# Mutating an antibody Fv against acyl carrier protein

The target was a bacterial acyl carrier protein.

Target sequence: MDKNQINQEVTDLLVKLFELDAADITPESRLYEDLELDSIDAVDMVVHLQKRTGKKIRPEMFRSVRTVQDVVDAVEQLIHEG

Starting Fv, with heavy (H:) and light (L:) chains each numbered sequentially: VH: QVQLQQPGSELVRPGASVKLSCKASGYTLTKSLIHWVKQRPGQGLEWIGNIRASSGKINYNEKFKRKATLTVDTSSNTAYMELSSLTSEDSAVYFCTVRRQVYWGQGTSVTVSS VL: DVVMTQTPLSLPVSLGDQASISCRSSQSVVDDLGIIRLHWYLQKPGQSPKLLIYKASNRLSGVPDRFSGSGSGTDFTLKISRVEAEDLGVYFCSQSRQLPHTFGGGTKLEIK

Predicted starting complex, target first:
């Protein structure tokens, strides 16, 4: 799964989970400030990313994740750890 | 500190129209999906529809599609719902709500009276 | 439309009692991602609805832990472990799985 595919999957997930519009989501979009997610929403996002990737995502990774790009980068790292 | 300010009441005549406002403070509507909900005494809650402020895209409950018109003025941070051809069936409290129904206005009580 | 049926319509309690409110949907409110699009609100007299529980079991920040939600598919329950005076009012369930969003008819929690 390449970075463009990861970005598309993250965007699709955000749209489906949180009543967002793909046109409102950019790599710079801040999860809490721009997309209005709360900590429970972030957990939901993590749960579904784990299902799609088959990789365990540790909760501490979310403390440093602020933007959509940060999510994409974190997922790419997990897939690489393989 | 998020507030959705709605007028407390509107008294209108049958057949007229009314435009209800929902002005946000402490919250920017441009990123929002704004929902409208009707509540008549004894009838419970009915979802009217929503509007995506960024695109103007609207979903209506089919029951209200020819009754309600949703708009948003992002420059004034205000959502609007216009109700047309008013009848006694339209007498109700109307709420706006945002942020996946976390924030609600206090509601506008519309009374349609001859 | 998805029909949401709440029982009981009225639930008289004494303060400190456990209360249990049921909500049943005419079809599944679980979406393609497995997210349960079922939510619970409390409306006190003269006020707007307040979201308590979203996605069946998640308490909104600031909601006391005596509130809990459970269920899946079409059958859902809101429980209040020890009713307090501030909990009185009308409880609604709602679904956001499909348009139009729909609400249950309400359950009035009141003092015996």
């Amino acid at each position: 799964m390449d970075k463009n595919q990861i970005n598309q999957e993250v965007t699709d997930l955000l749209v489906k989970l949180f009543e967002l519009d793909a046109a409102d989501i950019t790599p710079e979009s801040r999860l809490y400030e721009d997309l209005e997610l709360d900590s429970i929403d972030a957990v939901d996002m993590v749960v579904h990313l784990q299902k799609r990737t088959g990789k365990k995502i540790r909760p501490e990774m979310f403390r440093s994740v602020r933007t959509v790009q940060d999510v994409v980068d974190a997922v790419e790292q997990l897939i690489h750890e393989g | 500190q998020v507030q959705l300010q709605q007028p407390g009441s509107e008294l209108v005549r049958p057949g007229a129209s009314v435009k209800l406002s929902c002005k946000a403070s402490g919250y920017t509507l441009t990123k929002s999906l704004i929902h409208w909900v009707k509540q008549r005494p004894g009838q419970g809650l009915e979802w009217i529809g929503n509007i995506r402020a960024s695109s103007g895209k609207i979903n209506y409950n089919e029951k209200f599609k020819r009754k309600a018109t949703l708009t948003v003025d992002t420059s004034s941070n205000t959502a609007y719902m216009e109700l047309s051809s008013l009848t006694s069936e339209d007498s109700a409290v109307y709420f706006c709500t945002v942020r996946r129904q976390v924030y609600w206005g206090q509601g506008t009580s519309v009374t349609v009276s001859s | 439309d998805v029909v949401m049926t709440q029982t009981p319509l009225s639930l008289p309690v004494s303060l400190g009692d456990q209360a249990s409110i049921s909500c049943r949907s005419s079809q599944s409110v679980v979406d393609d991602l497995g997210i349960i699009r079922l939510h619970w609100y409390l409306q006190k007299p003269g006020q707007s609805p307040k979201l308590l529980i979203y996605k069946a079991s998640n308490r909104l920040s600031g909601v006391p832990d005596r509130f809990s939600g459970s269920g899946s598919g079409t059958d859902f329950t809101l429980k209040i472990s020890r009713v307090e005076a501030e909990d009185l009012g009308v409880y609604f369930c709602s679904q956001s799985r499909q348009l139009p969003h729909t609400f249950g008819g309400g359950t009035k929690l009141e003092i015996k």

All structures and changes in binding described here were predicted by computation, and none was measured.

## Step 1: H:serine 55 to arginine and L:lysine 55 to tryptophan

The prediction for this pair was enhanced affinity. H:Ser55 had only grazed target Asp21, whereas the longer, positive arginine formed salt bridges with target Asp21 and Asp24 and rested against Ala23. L:Trp55 gave up the lysine's salt bridges to target Asp41 and Asp44, laying its ring against Leu17 and Asp44.

The binder also shifted. Two hydrogen bonds to target Glu36 were lost, while H:His35 gained one to target Glu19 and H:Arg99 paired with target Asp38 and Asp41. Neither mutation could be credited alone, and both were carried forward.

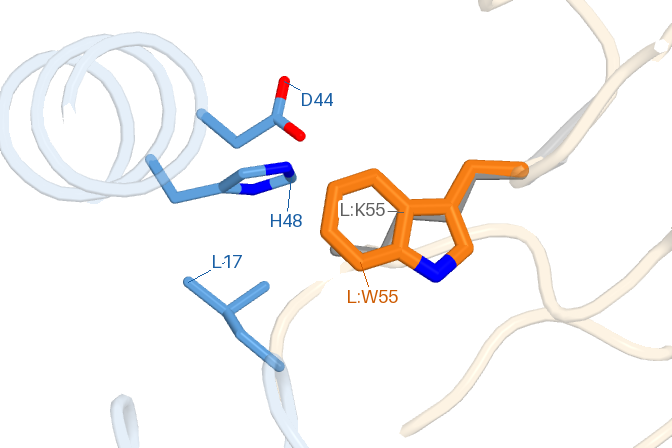
L:lysine 55 to tryptophan, with the old binder laid onto the new pose, the old side chain gray, the new one orange, and target Leu17, Asp44 and His48 blue. The close-ups each come from a single predicted structure, whose polar contacts are dashed; the text goes by what most predictions agree on, which may be fewer bonds.

## Step 2: H:arginine 99 to phenylalanine

This variant was predicted to engage the target far less strongly than the best design so far. H:Arg99 had bridged target Asp38 and Asp41, charges that a neutral ring cannot balance. Losing those bridges was the likely cause, although the variant could not be placed reliably on the target. Arginine was retained.

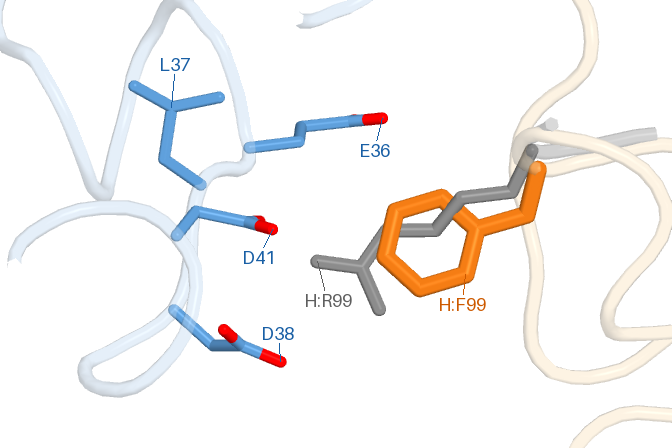
H:arginine 99 to phenylalanine, with the variant laid onto the earlier pose beside target Glu36, Leu37, Asp38 and Asp41.

## Step 3: L:arginine 37 to glutamine

Predicted affinity after this mutation stood above that of the best design so far. L:Arg37 had donated a hydrogen bond to the backbone of target Lys16, a residue that glutamine scarcely reached. However, L:Leu33, L:Ile35 and L:Trp55 gained packing against target Asp12, Lys16 and His48, respectively. Removing a positive charge near the lysine may have outweighed the lost bond. The mutation was kept.

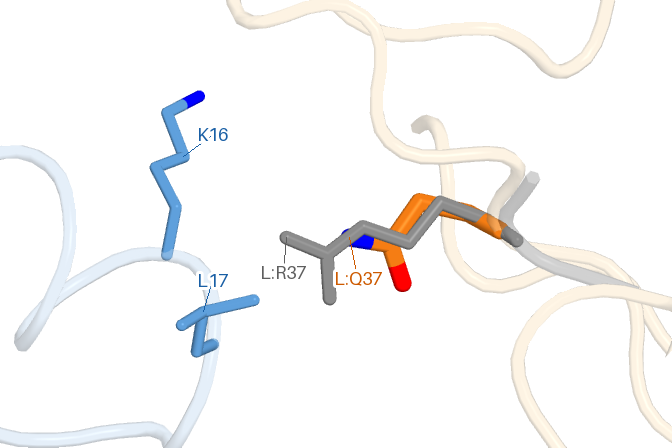
L:arginine 37 to glutamine, beside target Lys16 and Leu17.

## Step 4: L:glutamine 37 to phenylalanine

This variant was predicted to be affinity-enhancing. Like glutamine, L:Phe37 only brushed target Lys16, so its own contacts did not explain the gain. The benefit may have been indirect, since L:Asp31 acquired a salt bridge to target Lys16 and L:Ile35 settled against target Leu13, although H:Lys31 lost its packing against target Asp24. Phenylalanine was carried forward.

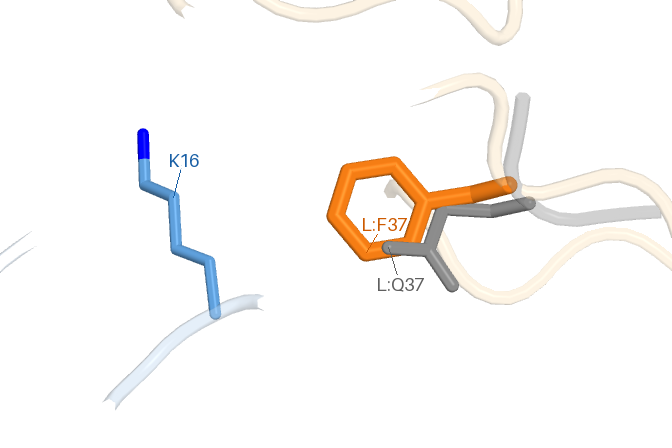
L:glutamine 37 to phenylalanine, beside target Lys16.

## Step 5: H:serine 32 to alanine and L:aspartate 32 to glutamate

Carrying both mutations, the Fv was expected to bind much like the best design so far. Neither serine nor alanine at H:32 made lasting contact with the target. L:Glu32 preserved the negative charge and the salt bridge to target Lys16, and its backbone added a hydrogen bond to target Arg52. New hydrogen bonds from H:Lys31 and H:Arg52 to the target backbone brought no evident advantage, and the pair was set aside.

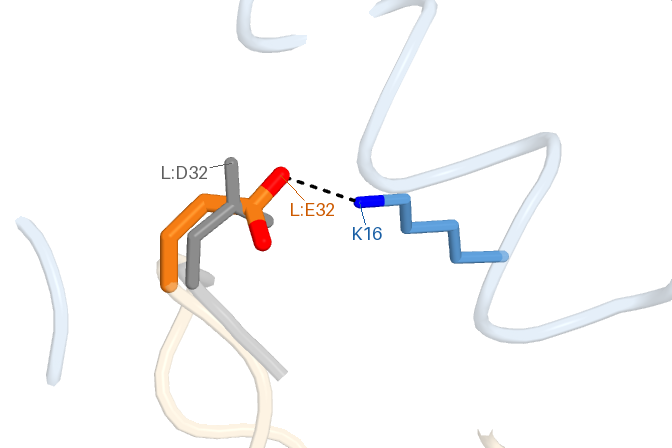
L:aspartate 32 to glutamate, beside target Lys16.

## Step 6: L:aspartate 32 to glutamate

The prediction for this mutation alone was essentially unchanged affinity. Either acid formed the salt bridge with target Lys16, suggesting that the site tolerated an extra methylene group without profiting from it. Aspartate stayed.

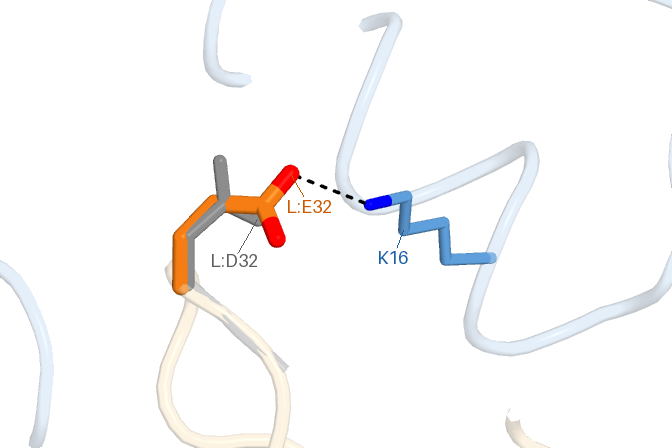
L:aspartate 32 to glutamate, shown with target Lys16.

## Step 7: H:serine 32 to alanine

The alanine variant was predicted to engage the target about as strongly as the best design so far. The position had no persistent target contact with or without its hydroxyl. The hydrogen bonds from H:Lys31 and H:Arg52 to the backbone of target Asp34 and Leu20 reappeared, while H:Arg55 lost its packing against target Ala23. Serine was retained.

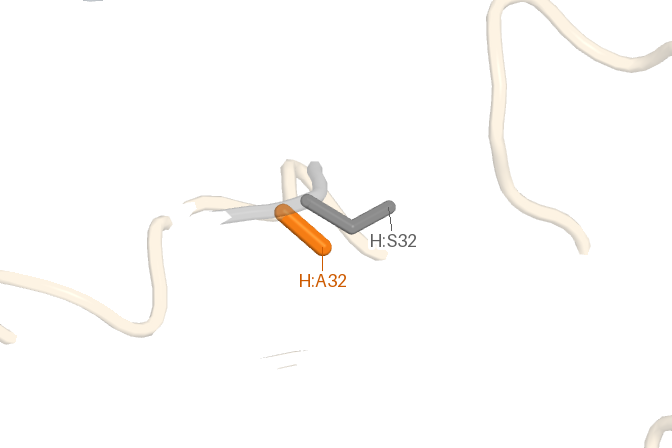
H:serine 32 to alanine, with no target residue near enough to draw.

## Step 8: H:arginine 52 to asparagine

Computed affinity after this mutation stood far below that of the best design so far. H:Arg52 had hydrogen-bonded to the backbone of target Glu19 and lain against Asp21. Asparagine lost that bond and hardly reached target Asp21, which also lost its salt bridge to H:Arg55. This acidic loop probably favored arginine for both its length and its charge, and the mutation was dropped.

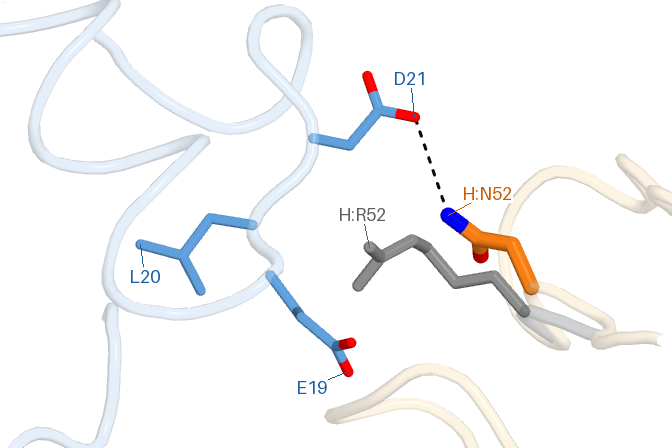
H:arginine 52 to asparagine, beside target Glu19, Leu20 and Asp21.

## Step 9: H:glutamine 101 to serine and L:aspartate 32 to glutamate

This variant was modelled as affinity-preserving. Shortening H:Gln101 removed only a glancing contact with target Glu19, and L:Glu32 again maintained the salt bridge to target Lys16. The glutamine apparently contributed little. Neither mutation was adopted.

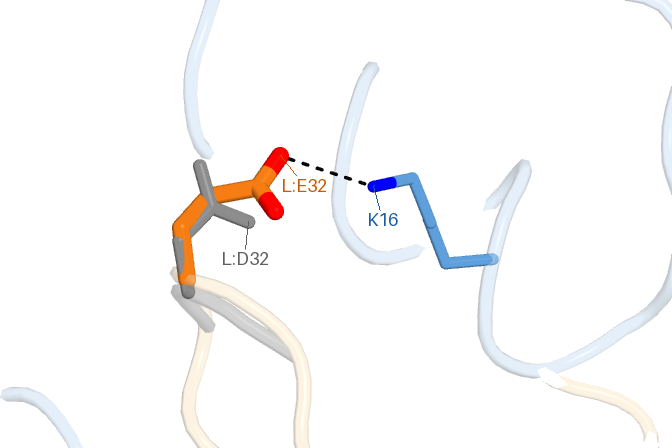
L:aspartate 32 to glutamate, next to target Lys16.

## Step 10: L:aspartate 32 to lysine

With this charge reversal, the Fv was predicted to bind about as well as the best design so far. The salt bridge to target Lys16 disappeared, while the backbone of L:Lys32 hydrogen-bonded to target Arg52 and L:Phe37 packed against target Lys16. Either these contacts compensated, or the bridge mattered little while L:Asp31 supplied another. Aspartate stayed.

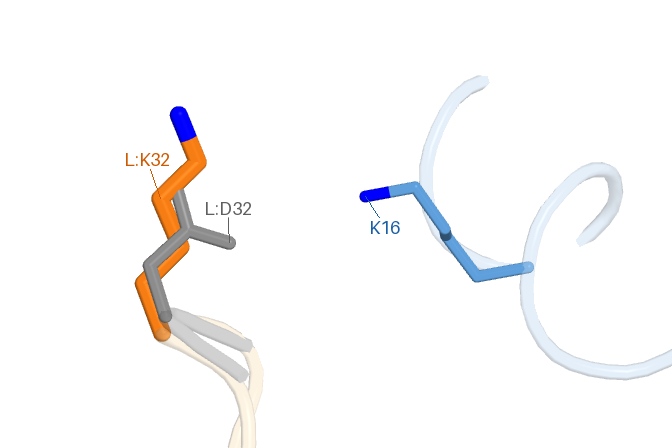
L:aspartate 32 to lysine, beside target Lys16.

## Step 11: H:leucine 33 to proline and L:aspartate 31 to glycine

The prediction for this pair was greatly reduced affinity. H:Pro33 lay against target Glu19 as leucine had, but L:Gly31 made no lasting contact, and target Lys16 lost its salt bridges to both L:Asp31 and L:Asp32. That loss may have been costly, though proline and glycine can also alter a loop's shape and flexibility. The two effects could not be separated, and both mutations were discarded.

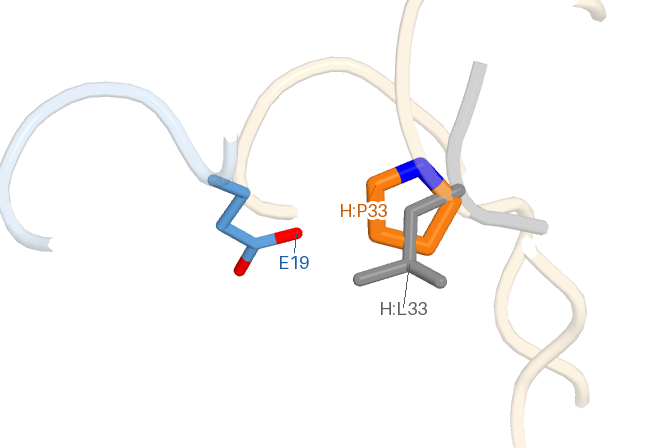
H:leucine 33 to proline, beside target Glu19.

## Step 12: L:isoleucine 35 to valine and L:tyrosine 54 to phenylalanine

This variant was expected to engage the target far less strongly than the best design so far. L:Ile35 had covered target Leu13, Lys16 and Leu17 along one helix, whereas the smaller valine met Leu17 and His48. L:Phe54 still rested against target Asp44 but lacked the hydroxyl that had hydrogen-bonded to it. Either small deletion, or both, could have caused the decline, and neither was kept.

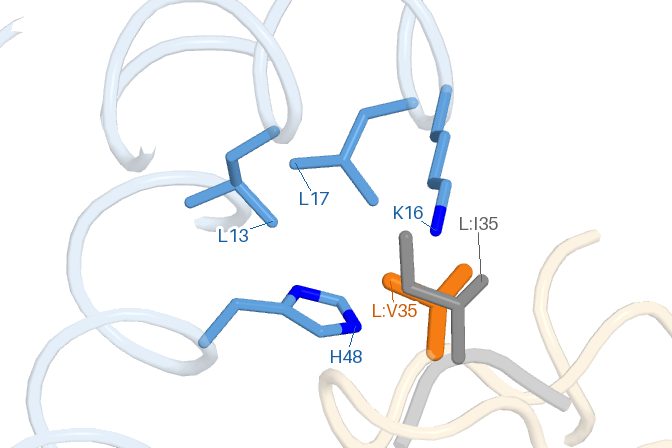
L:isoleucine 35 to valine, beside target Leu13, Lys16, Leu17 and His48.

## Step 13: H:leucine 33 to isoleucine and H:arginine 55 to leucine

Predicted affinity after these mutations fell far below that of the best design so far. H:Ile33 preserved the packing against target Glu19. H:Leu55 touched target Asp21 but, being uncharged, could not replace the arginine's salt bridges to Asp21 and Asp24. Their loss seemed the likelier cause, although neither mutation was tested alone. Both were dropped.

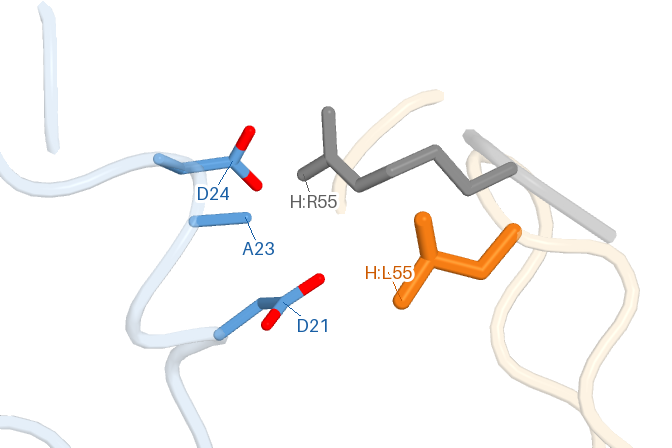
H:arginine 55 to leucine, beside target Asp21, Ala23 and Asp24.

## Step 14: H:glutamine 101 to glutamate and L:isoleucine 35 to tyrosine

This variant was modelled as affinity-lowering. H:Glu101 skimmed target Glu19 as glutamine had, but now carried a like charge. L:Tyr35 kept contact with target Leu13 and Lys16 while exchanging Leu17 for Arg52. Meanwhile, L:Tyr54 moved from target Asp44 to His48, and L:Asp32 lost its salt bridge. Added bulk, charge repulsion or both may have been responsible, and the pair was not retained.

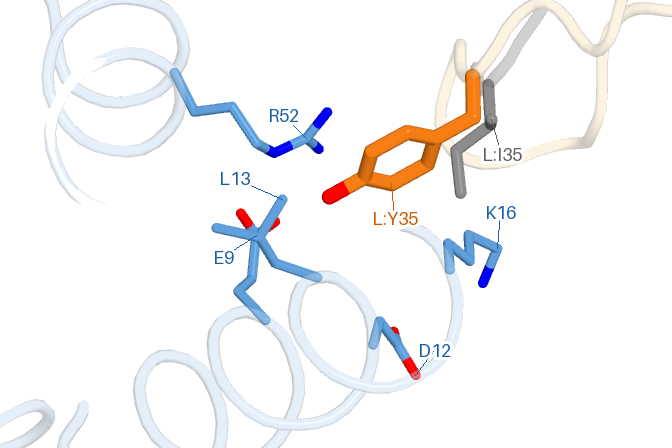
L:isoleucine 35 to tyrosine, with the old binder laid onto the new pose beside target Glu9, Asp12, Leu13, Lys16 and Arg52.

## Step 15: H:lysine 31 to glutamate and H:arginine 52 to leucine

Carrying these mutations, the Fv was predicted to bind far worse than the best design so far. H:Lys31 had made only marginal contact with target Asp24, and glutamate put a negative charge near target Glu36. H:Leu52 still packed against target Asp21 but lost the hydrogen bond to the Glu19 backbone. As in step 8, H:Arg55 also lost its bridge to target Asp21. Removing H:Arg52 probably contributed, perhaps compounded by repulsion at H:31. Neither mutation was kept.

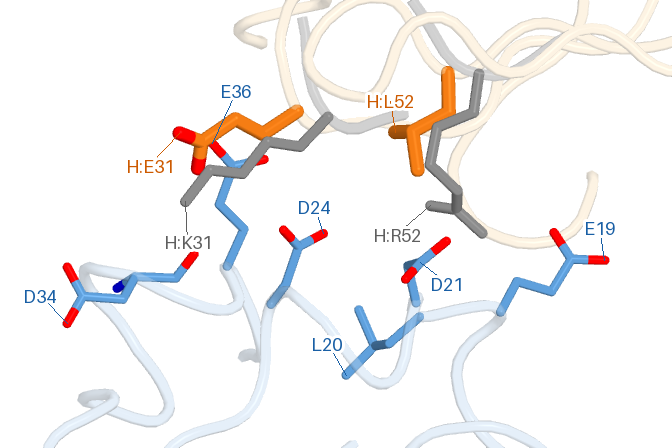
H:arginine 52 to leucine and H:lysine 31 to glutamate, with target Glu19, Leu20, Asp21, Asp24, Asp34 and Glu36.

## The final design

The best design overall emerged from step 4 and carried H:Arg55, L:Phe37 and L:Trp55. It was predicted to bind far better than the starting Fv, and its interface was modelled with confidence.

Final sequence: VH: QVQLQQPGSELVRPGASVKLSCKASGYTLTKSLIHWVKQRPGQGLEWIGNIRASRGKINYNEKFKRKATLTVDTSSNTAYMELSSLTSEDSAVYFCTVRRQVYWGQGTSVTVSS VL: DVVMTQTPLSLPVSLGDQASISCRSSQSVVDDLGIIFLHWYLQKPGQSPKLLIYWASNRLSGVPDRFSGSGSGTDFTLKISRVEAEDLGVYFCSQSRQLPHTFGGGTKLEIK

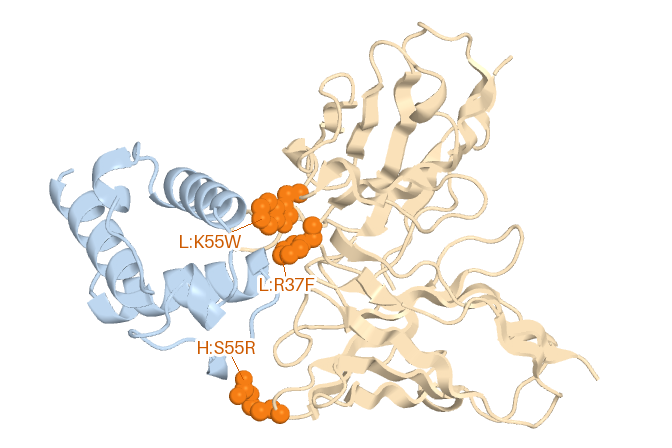
The final complex, with the target pale blue, the binder pale orange, and the side chains that differ from the start as orange spheres.

## What the target wanted from a binder

The predictions favored long, positive side chains facing two acidic patches. H:Arg52 and H:Arg55 met the target stretch from Glu19 to Asp24, while H:Arg99 bridged target Asp38 and Asp41, sharing the latter with H:Arg100. Every variant that replaced H:Arg52, H:Arg55 or H:Arg99 with a neutral residue fared far worse.

Against the target's helices, the predictions favored hydrophobic and aromatic light-chain residues with a few polar contacts. At L:37, near target Lys16, phenylalanine surpassed glutamine, which surpassed arginine. Paired mutations gave less direct support for L:Ile35 against target Leu13 and Leu17, L:Trp55 against target Leu17 and His48, the L:Tyr54 hydroxyl at target Asp44, and an acid at L:31 facing target Lys16.

Positions H:32 and L:32 tolerated the substitutions tried, as H:101 tolerated serine. The predictions argued most clearly against removing the heavy-chain arginines and, more tentatively, against resizing L:Ile35, leaving target Lys16 without an acidic partner, or placing new acids beside the target's own.